Side-chain replacements in a minibinder against a bacterial histidine kinase

The target was a bacterial histidine kinase, possibly a single domain of it: MLKQTMPCVLVIDDEAILCKRLKTALEKMGCNVETFVDGSEALKRIEERCFDIVVIDLKIGKVDGMQILETIKQKKPNTEVIIITGFATAGVAKEALKKGASEFISKPFWLKDLYNAISRLTKKTQKRELLVT

The starting design was a 72-residue minibinder: MSEEEELEELYEEFAENYLLWYEYYIKRGVSPEDIFRIMAKAFLKRKGLSNKEIEALMKRYGERVIKEAESQ

Here is the predicted structure of the unmutated complex.
Amino acid sequence: MLKQTMPCVLVIDDEAILCKRLKTALEKMGCNVETFVDGSEALKRIEERCFDIVVIDLKIGKVDGMQILETIKQKKPNTEVIIITGFATAGVAKEALKKGASEFISKPFWLKDLYNAISRLTKKTQKRELLVT
Amino acid sequence: MSEEEELEELYEEFAENYLLWYEYYIKRGVSPEDIFRIMAKAFLKRKGLSNKEIEALMKRYGERVIKEAESQ
């Protein structure tokens, strides 16, 4: 039986209060969470440690979250990415999934739905790590 | 579980998510009542609740959840 470890989650969204509330709520649900309101700083952090899941808003100030998604999948292909957005269309969702996003969730989302996606994808990430080693 | 306990659990989940999104929508000029309607509509889609059940939640808990969010 595989032992499940606490999901390590990075959230990138320029809404600081949303980030704070997500961090608090997800930590209460058993995640280790770091948040960034700046995409460039988030990318620097990803270079310093591994995360199971990265949650990215498509619009982070002037930075395009699709670009961050592509960068993460290039540098950390085993990290799963969840896209969140307040402007969800079928076309945007298809583009995100084509670029390697694991899930696409529109705002407003339910905490439980985000957590369930994180939990499911973390099992996938941790199982893949075991098979490689 | 009694009907009262089921409604209170639904309220607790709704209230948590209402607080999650409250400041996001306030910043965008959405009134507390309209935030409730946005979240209630999303809750219906997720939980499969009828419009009648959503009306009961609004009538029973609307003022409470708005007051709690404003006190944050």

All structures and binding effects described here were predicted by computer, and none was measured in the laboratory.

The first variant, E23→D in binder helix 1, ranked about level with the starting design, which stayed as the baseline. The glutamate had rested against the target's I17. Aspartate kept that contact and added a salt bridge to the target's R21, but such pairs often yield little, because both charges must give up water to form them.

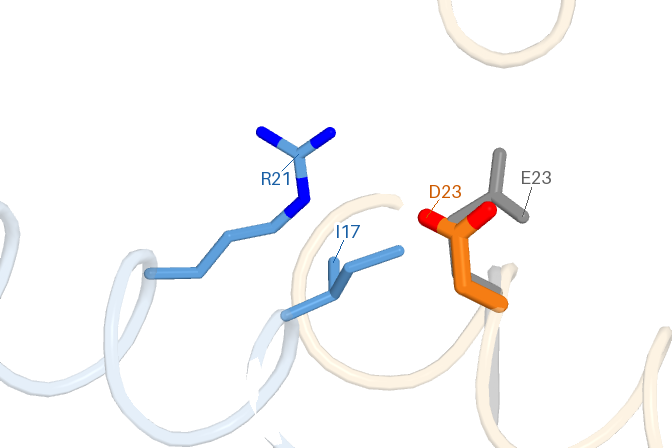
E23→D beside the target's I17 and R21, with the old side chain in gray, the new one in orange and target residues in blue. Only one of the repeated predictions is pictured each time, with dashes for its possible hydrogen bonds; the text goes by what most predictions agree on, which may be fewer bonds.

E13→P, also in helix 1, made no real difference in silico and was not kept. The glutamate had only grazed the target's W110 and K112. Proline settled against W110, while the binder's M39 and R46 stopped packing there, so the gain and losses may have cancelled.

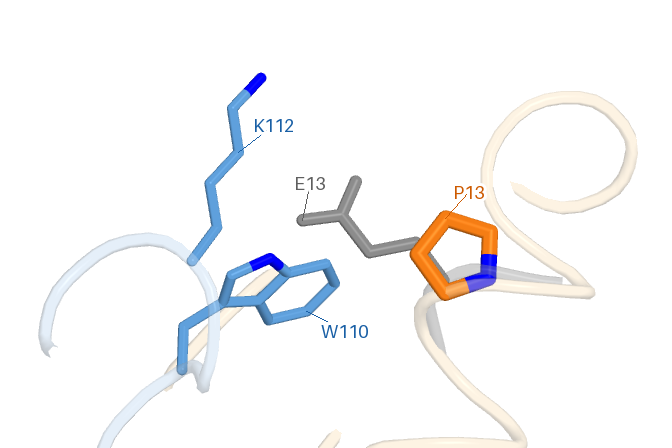
E13→P with the target's W110 and K112.

A variant pairing E16→D in helix 1 with A40→G in helix 2 underperformed the baseline in silico. The shorter acid at position 16 lost most of its contact with the target's L111. Position 40 had no lasting contact with the target in either form, but glycine tends to loosen a helix. Either change could have been responsible.

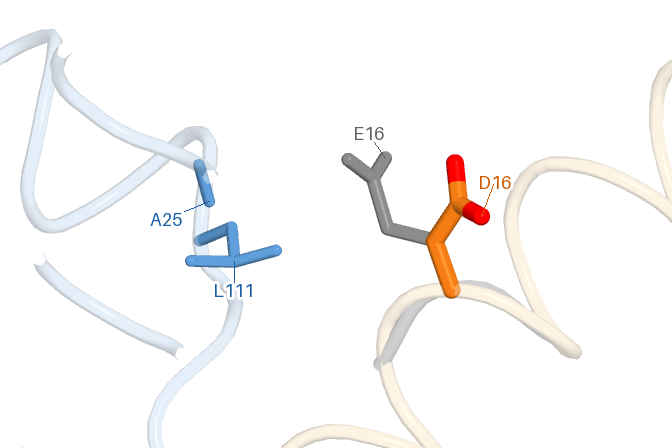
E16→D with the target's A25 and L111.

With N17→L in helix 1, the binder was far less likely to bind, by the model. Asparagine had lain against the target's W110 while hydrogen bonding to the backbone of L111. Leucine kept the W110 contact but could not make the bond, probably the main loss. The binder's L20 and M39 also let go of the target's L22 and W110, respectively, and new polar contacts from binder E13 and Q72 did not compensate.

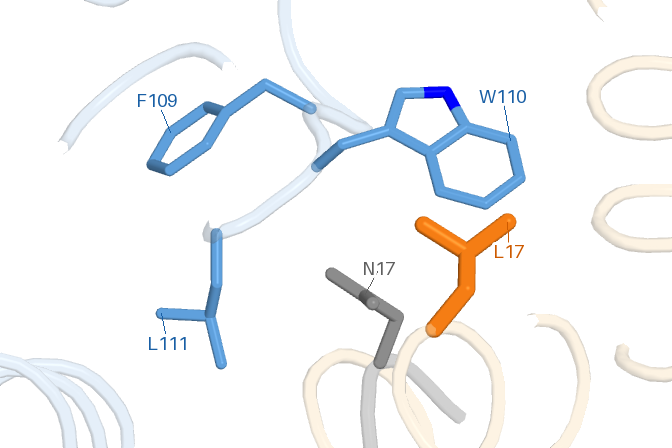
N17→L with the target's F109, W110 and L111.

E16→W together with Y24→N, both in helix 1, ranked far lower. Tryptophan reached the target's A25 as well as L111, and the backbone of binder L19 gained a hydrogen bond to the target's R21. At position 24, however, a ring that had covered the target's E15 and K107 gave way to a small amide that scarcely reached E15. Losing the ring was a plausible cause, though the two replacements were not separated.

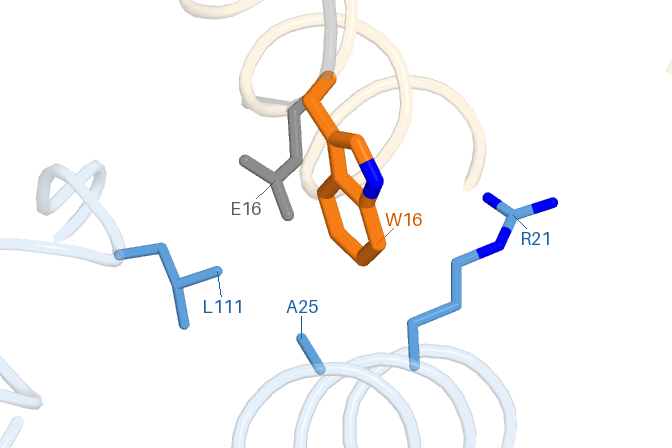
E16→W with the target's R21, A25 and L111.

N17→K proved far inferior by the score. Lysine lay along the target's P108 and W110 and hydrogen bonded to the backbone of P108, but the bond to L111 was gone, as was binder M39's contact with W110. A bond to another part of this target loop was apparently no substitute for the one asparagine made.

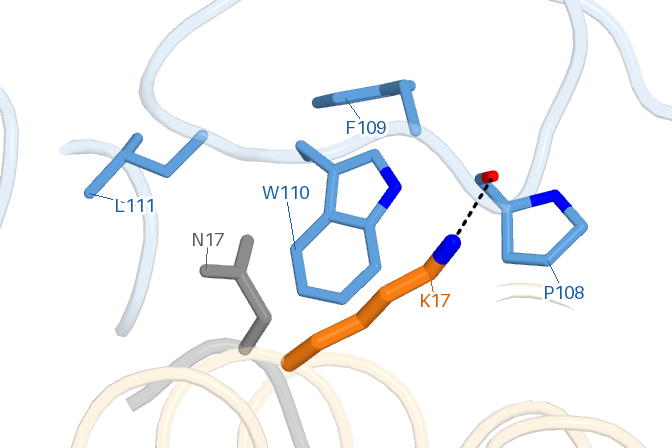
N17→K with the target's P108, F109, W110 and L111.

The combination of E6→R and Y24→W in helix 1 outperformed the baseline in silico and took its place. Neither residue at position 6 engaged the target. At 24, tyrosine had contacted the target's E15 and K107, whereas tryptophan lay over K107 and P108. Binder M39 withdrew from P108, and Q72 gained a hydrogen bond to the target's R21. A broad indole suits a proline ring and the carbon stem of a lysine, which may explain the gain, but a contribution from R6 could not be excluded.

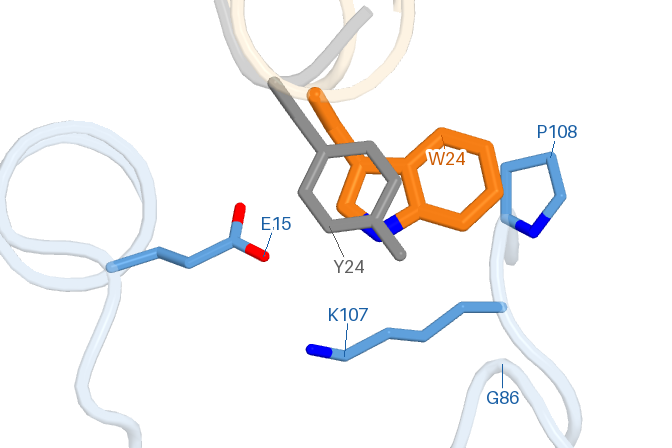
Y24→W with the target's E15, G86, K107 and P108.

On this new baseline, E16→N left the ranking essentially unchanged and was set aside. Asparagine only brushed the target's L111, where glutamate had packed. Neither that contact nor the negative charge at binder position 16 seemed to matter much.

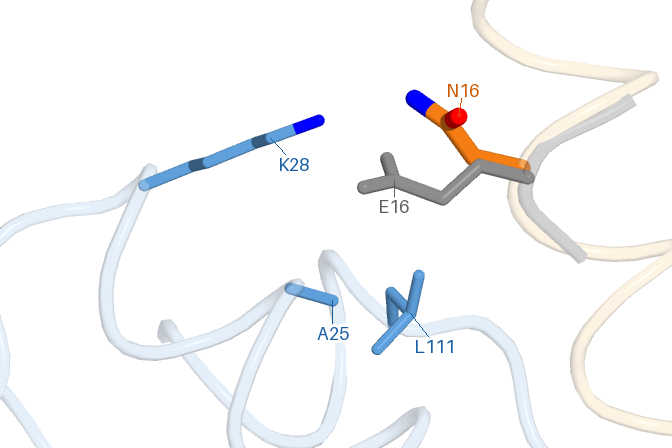
E16→N with the target's A25, K28 and L111.

W21→L, in helix 1, underperformed by a wide margin in silico. The tryptophan had spanned the target's L18, K107, P108 and F109 and hydrogen bonded to the F109 backbone. Leucine retained the nonpolar partners but lost K107 and the bond. Nearby, binder W24 and Y25 came off P108, while L20 and W24 picked up the target's F109 and L18, respectively. This site appeared to need the size and the ring NH of an indole, beyond simple hydrophobicity.

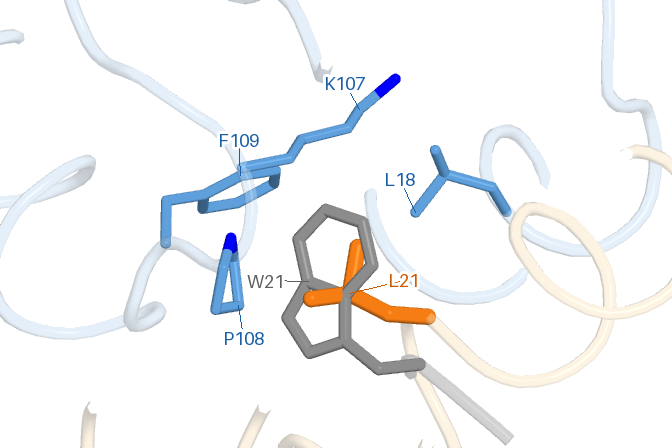
W21→L with the target's L18, K107, P108 and F109.

W24→H, made with Q72→K at the binder's C-terminus, ranked lower. Histidine leaned on the target's E15 and hydrogen bonded to it, but gave up K107 and P108. Lysine lost the glutamine's hydrogen bond to the target's R21, a like-charged neighbour it hardly reached. The result fitted a preference for a large ring at position 24 without isolating it.

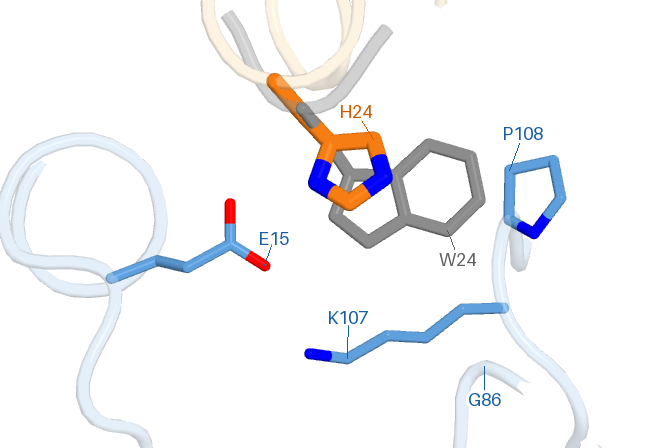
W24→H with the target's E15, G86, K107 and P108.

K41→P in helix 2 was superior by the score and became the baseline, carrying R6 and W24 with it. Neither lysine nor proline made a persistent contact with the target. The adjacent binder A42 gained a contact with the target's W110, and Q72 lost its bond to the target's R21. Proline usually disrupts a helix and might have shifted this one toward W110, but the contacts gave no firm explanation.

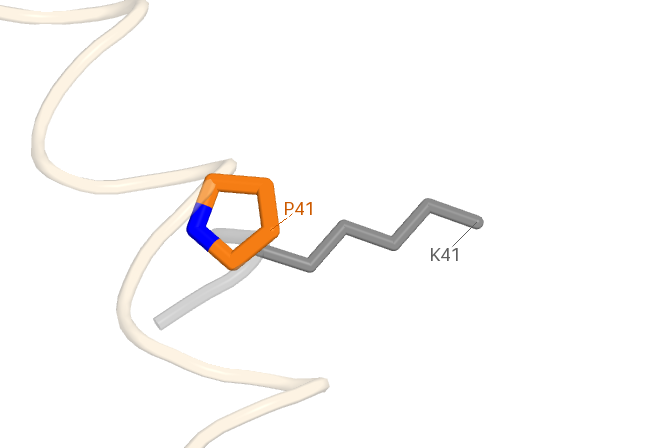
K41→P, with no target residue near enough to be drawn.

The variant with W21→D in helix 1 and M39→L in helix 2 was far less likely to bind, by the model. It could not be placed reliably on the target, so its contacts were unknown. Previously, W21 had covered the target's L18 and the stretch from K107 to F109, and M39 had touched W110. Putting a small charged group on that largely nonpolar patch was the likelier cause, given the leucine result at 21, though M39→L was not tested alone.

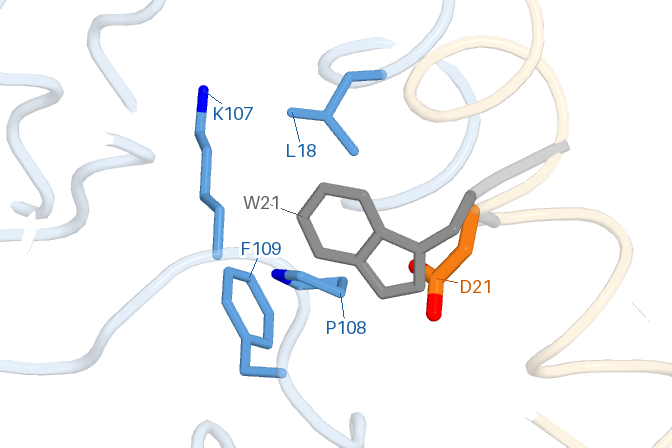
W21→D with the target's L18, K107, P108 and F109, the variant laid onto the earlier design's pose.

E16→D combined with E23→D ranked on a par with the baseline and was not adopted. Binder D16 exchanged the contact with the target's L111 for a salt bridge to K28, and D23 again paired with the target's R21 while staying against I17. The added ion pairs brought no predicted benefit. Since D16 was tolerated here, A40→G became the stronger suspect in the earlier pairing, although the backgrounds differed.

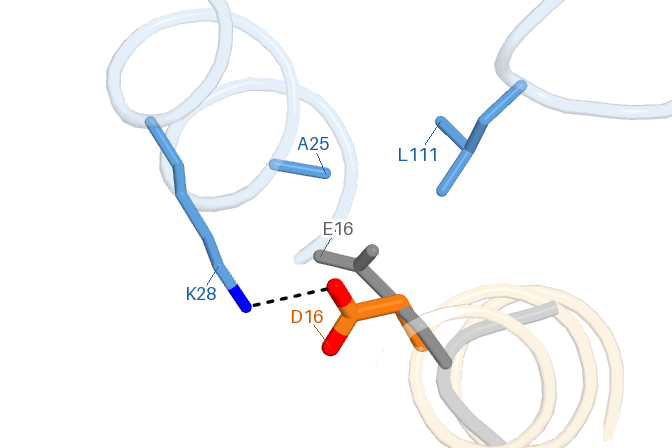
E16→D with the target's A25, K28 and L111.

R28→K in helix 1 was neutral in silico, and the arginine stayed. Its salt bridge to the target's E15 disappeared, with lysine finding no stable partner on the target. That bridge evidently added little to the predicted binding.

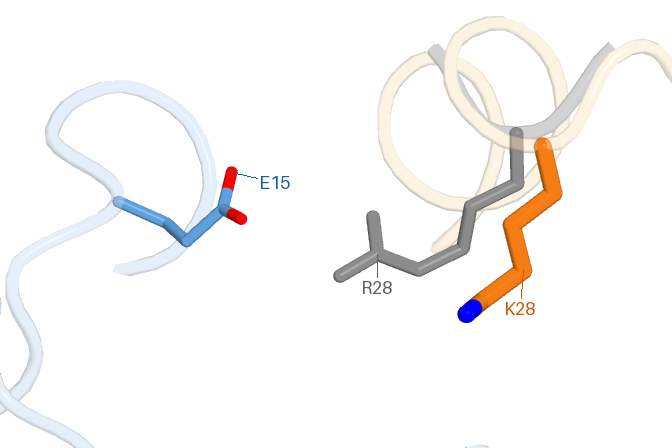
R28→K with the target's E15.

F43→M in helix 2 was inferior by the score. Phenylalanine had packed against the target's W110. Methionine touched P108, F109 and W110, with a backbone hydrogen bond to W110, but the surroundings rearranged: binder M39, A42 and R46 left W110, and E13, F14 and K47 met it instead. The rigid phenyl ring may have maintained a better seat for the target's tryptophan than the flexible methionine could, despite its wider reach.

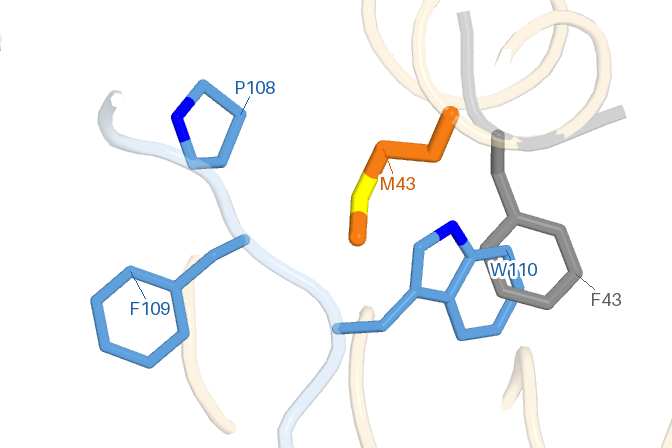
F43→M with the target's P108, F109 and W110, the old binder laid onto the new pose.

E16→N plus L20→F, both in helix 1, ranked below the baseline. Asparagine again nearly lost the target's L111. Phenylalanine kept leucine's contacts with the target's L18, R21 and L22 and extended to L111, but binder E23 and A42 parted from the target's I17 and W110, respectively. Because E16→N alone had been neutral on an earlier baseline, the likelier cause was the bulkier ring at 20, perhaps wedging the surfaces apart.

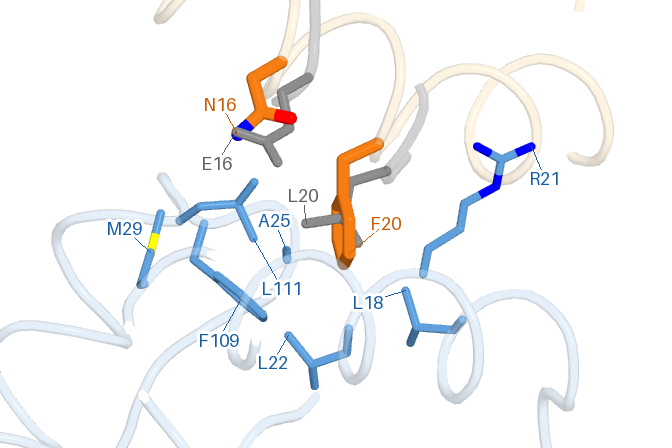
L20→F and E16→N with the target's L18, R21, L22, A25, M29, F109 and L111.

N17→A fell far below the baseline in the ranking. Alanine still touched the target's W110 but had no means of bonding to the L111 backbone. Small, hydrophobic and long charged side chains had now all lost this bond and all fared much worse, a strong hint that it was what made asparagine valuable.

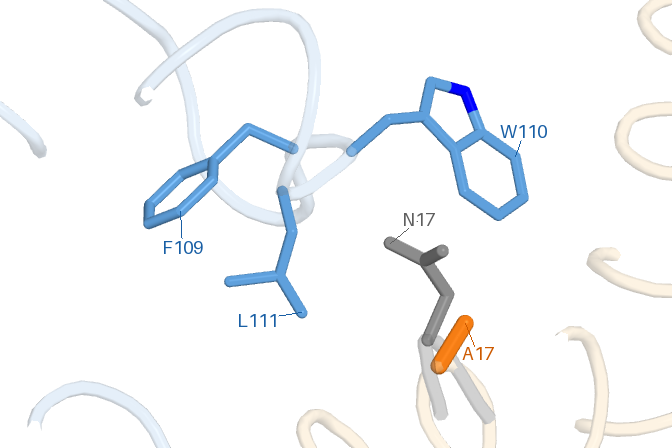
N17→A with the target's F109, W110 and L111.

Pairing E23→D with K59→R in helix 3 neither raised nor lowered the rank appreciably, and the baseline stood. Aspartate once more added a salt bridge to the target's R21 beside the existing contact with I17. Position 59 stayed clear of the target, and the replacement conserved its charge.

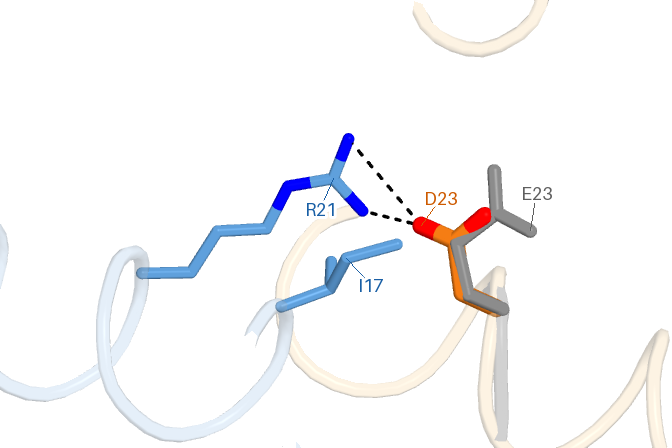
E23→D with the target's I17 and R21.

V65→A in helix 3 was about as likely to bind as the baseline, by the model, and was not retained. Neither side chain held any contact with the target, and the binder seemed to tolerate the smaller one.

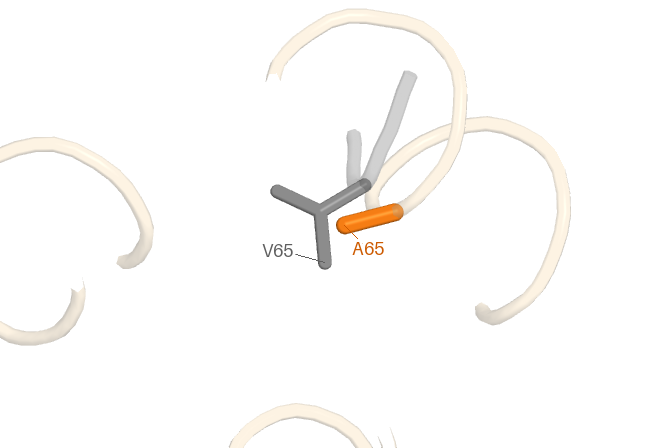
V65→A, with no target residue near enough to be drawn.

The best design overall carried E6→R, Y24→W and K41→P. It ranked higher than the starting design, and its interface was predicted with confidence. Its sequence was: MSEEERLEELYEEFAENYLLWYEWYIKRGVSPEDIFRIMAPAFLKRKGLSNKEIEALMKRYGERVIKEAESQ

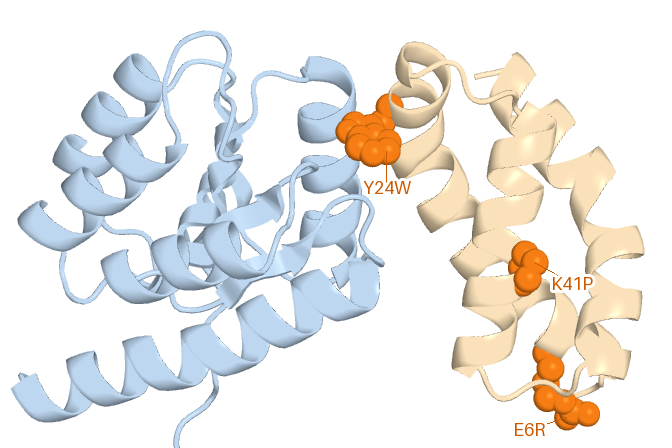
The final complex, with the target in pale blue, the binder in pale orange and the side chains that differ from the start as orange spheres.

Taken together, the predictions favored a binder that gripped the target's K107 to L111 stretch through both packing and backbone hydrogen bonds. The clearest preferences were for asparagine at binder position 17, bonded to the L111 backbone, and tryptophan at 21, bonded to the F109 backbone and covering L18, K107 and P108. A large aromatic at 24, best tryptophan, also appeared favorable over the target's K107 and P108, although it was never changed alone. Leucine seemed the right size at binder position 20, against the target's L18, R21 and L22. In helix 2, phenylalanine was preferred at 43, where it joined M39, A42 and R46 around the target's W110. Proline at 41 helped for reasons that remained unclear.

The predictions argued against giving up either bond to the target backbone, shrinking the rings at binder positions 21 and 24, putting methionine at 43, and probably adding bulk at 20 or glycine at 40. Salt bridges from positions 16, 23 and 28 came and went with little predicted effect, so they offered no reason to disturb the packing at the heart of the interface.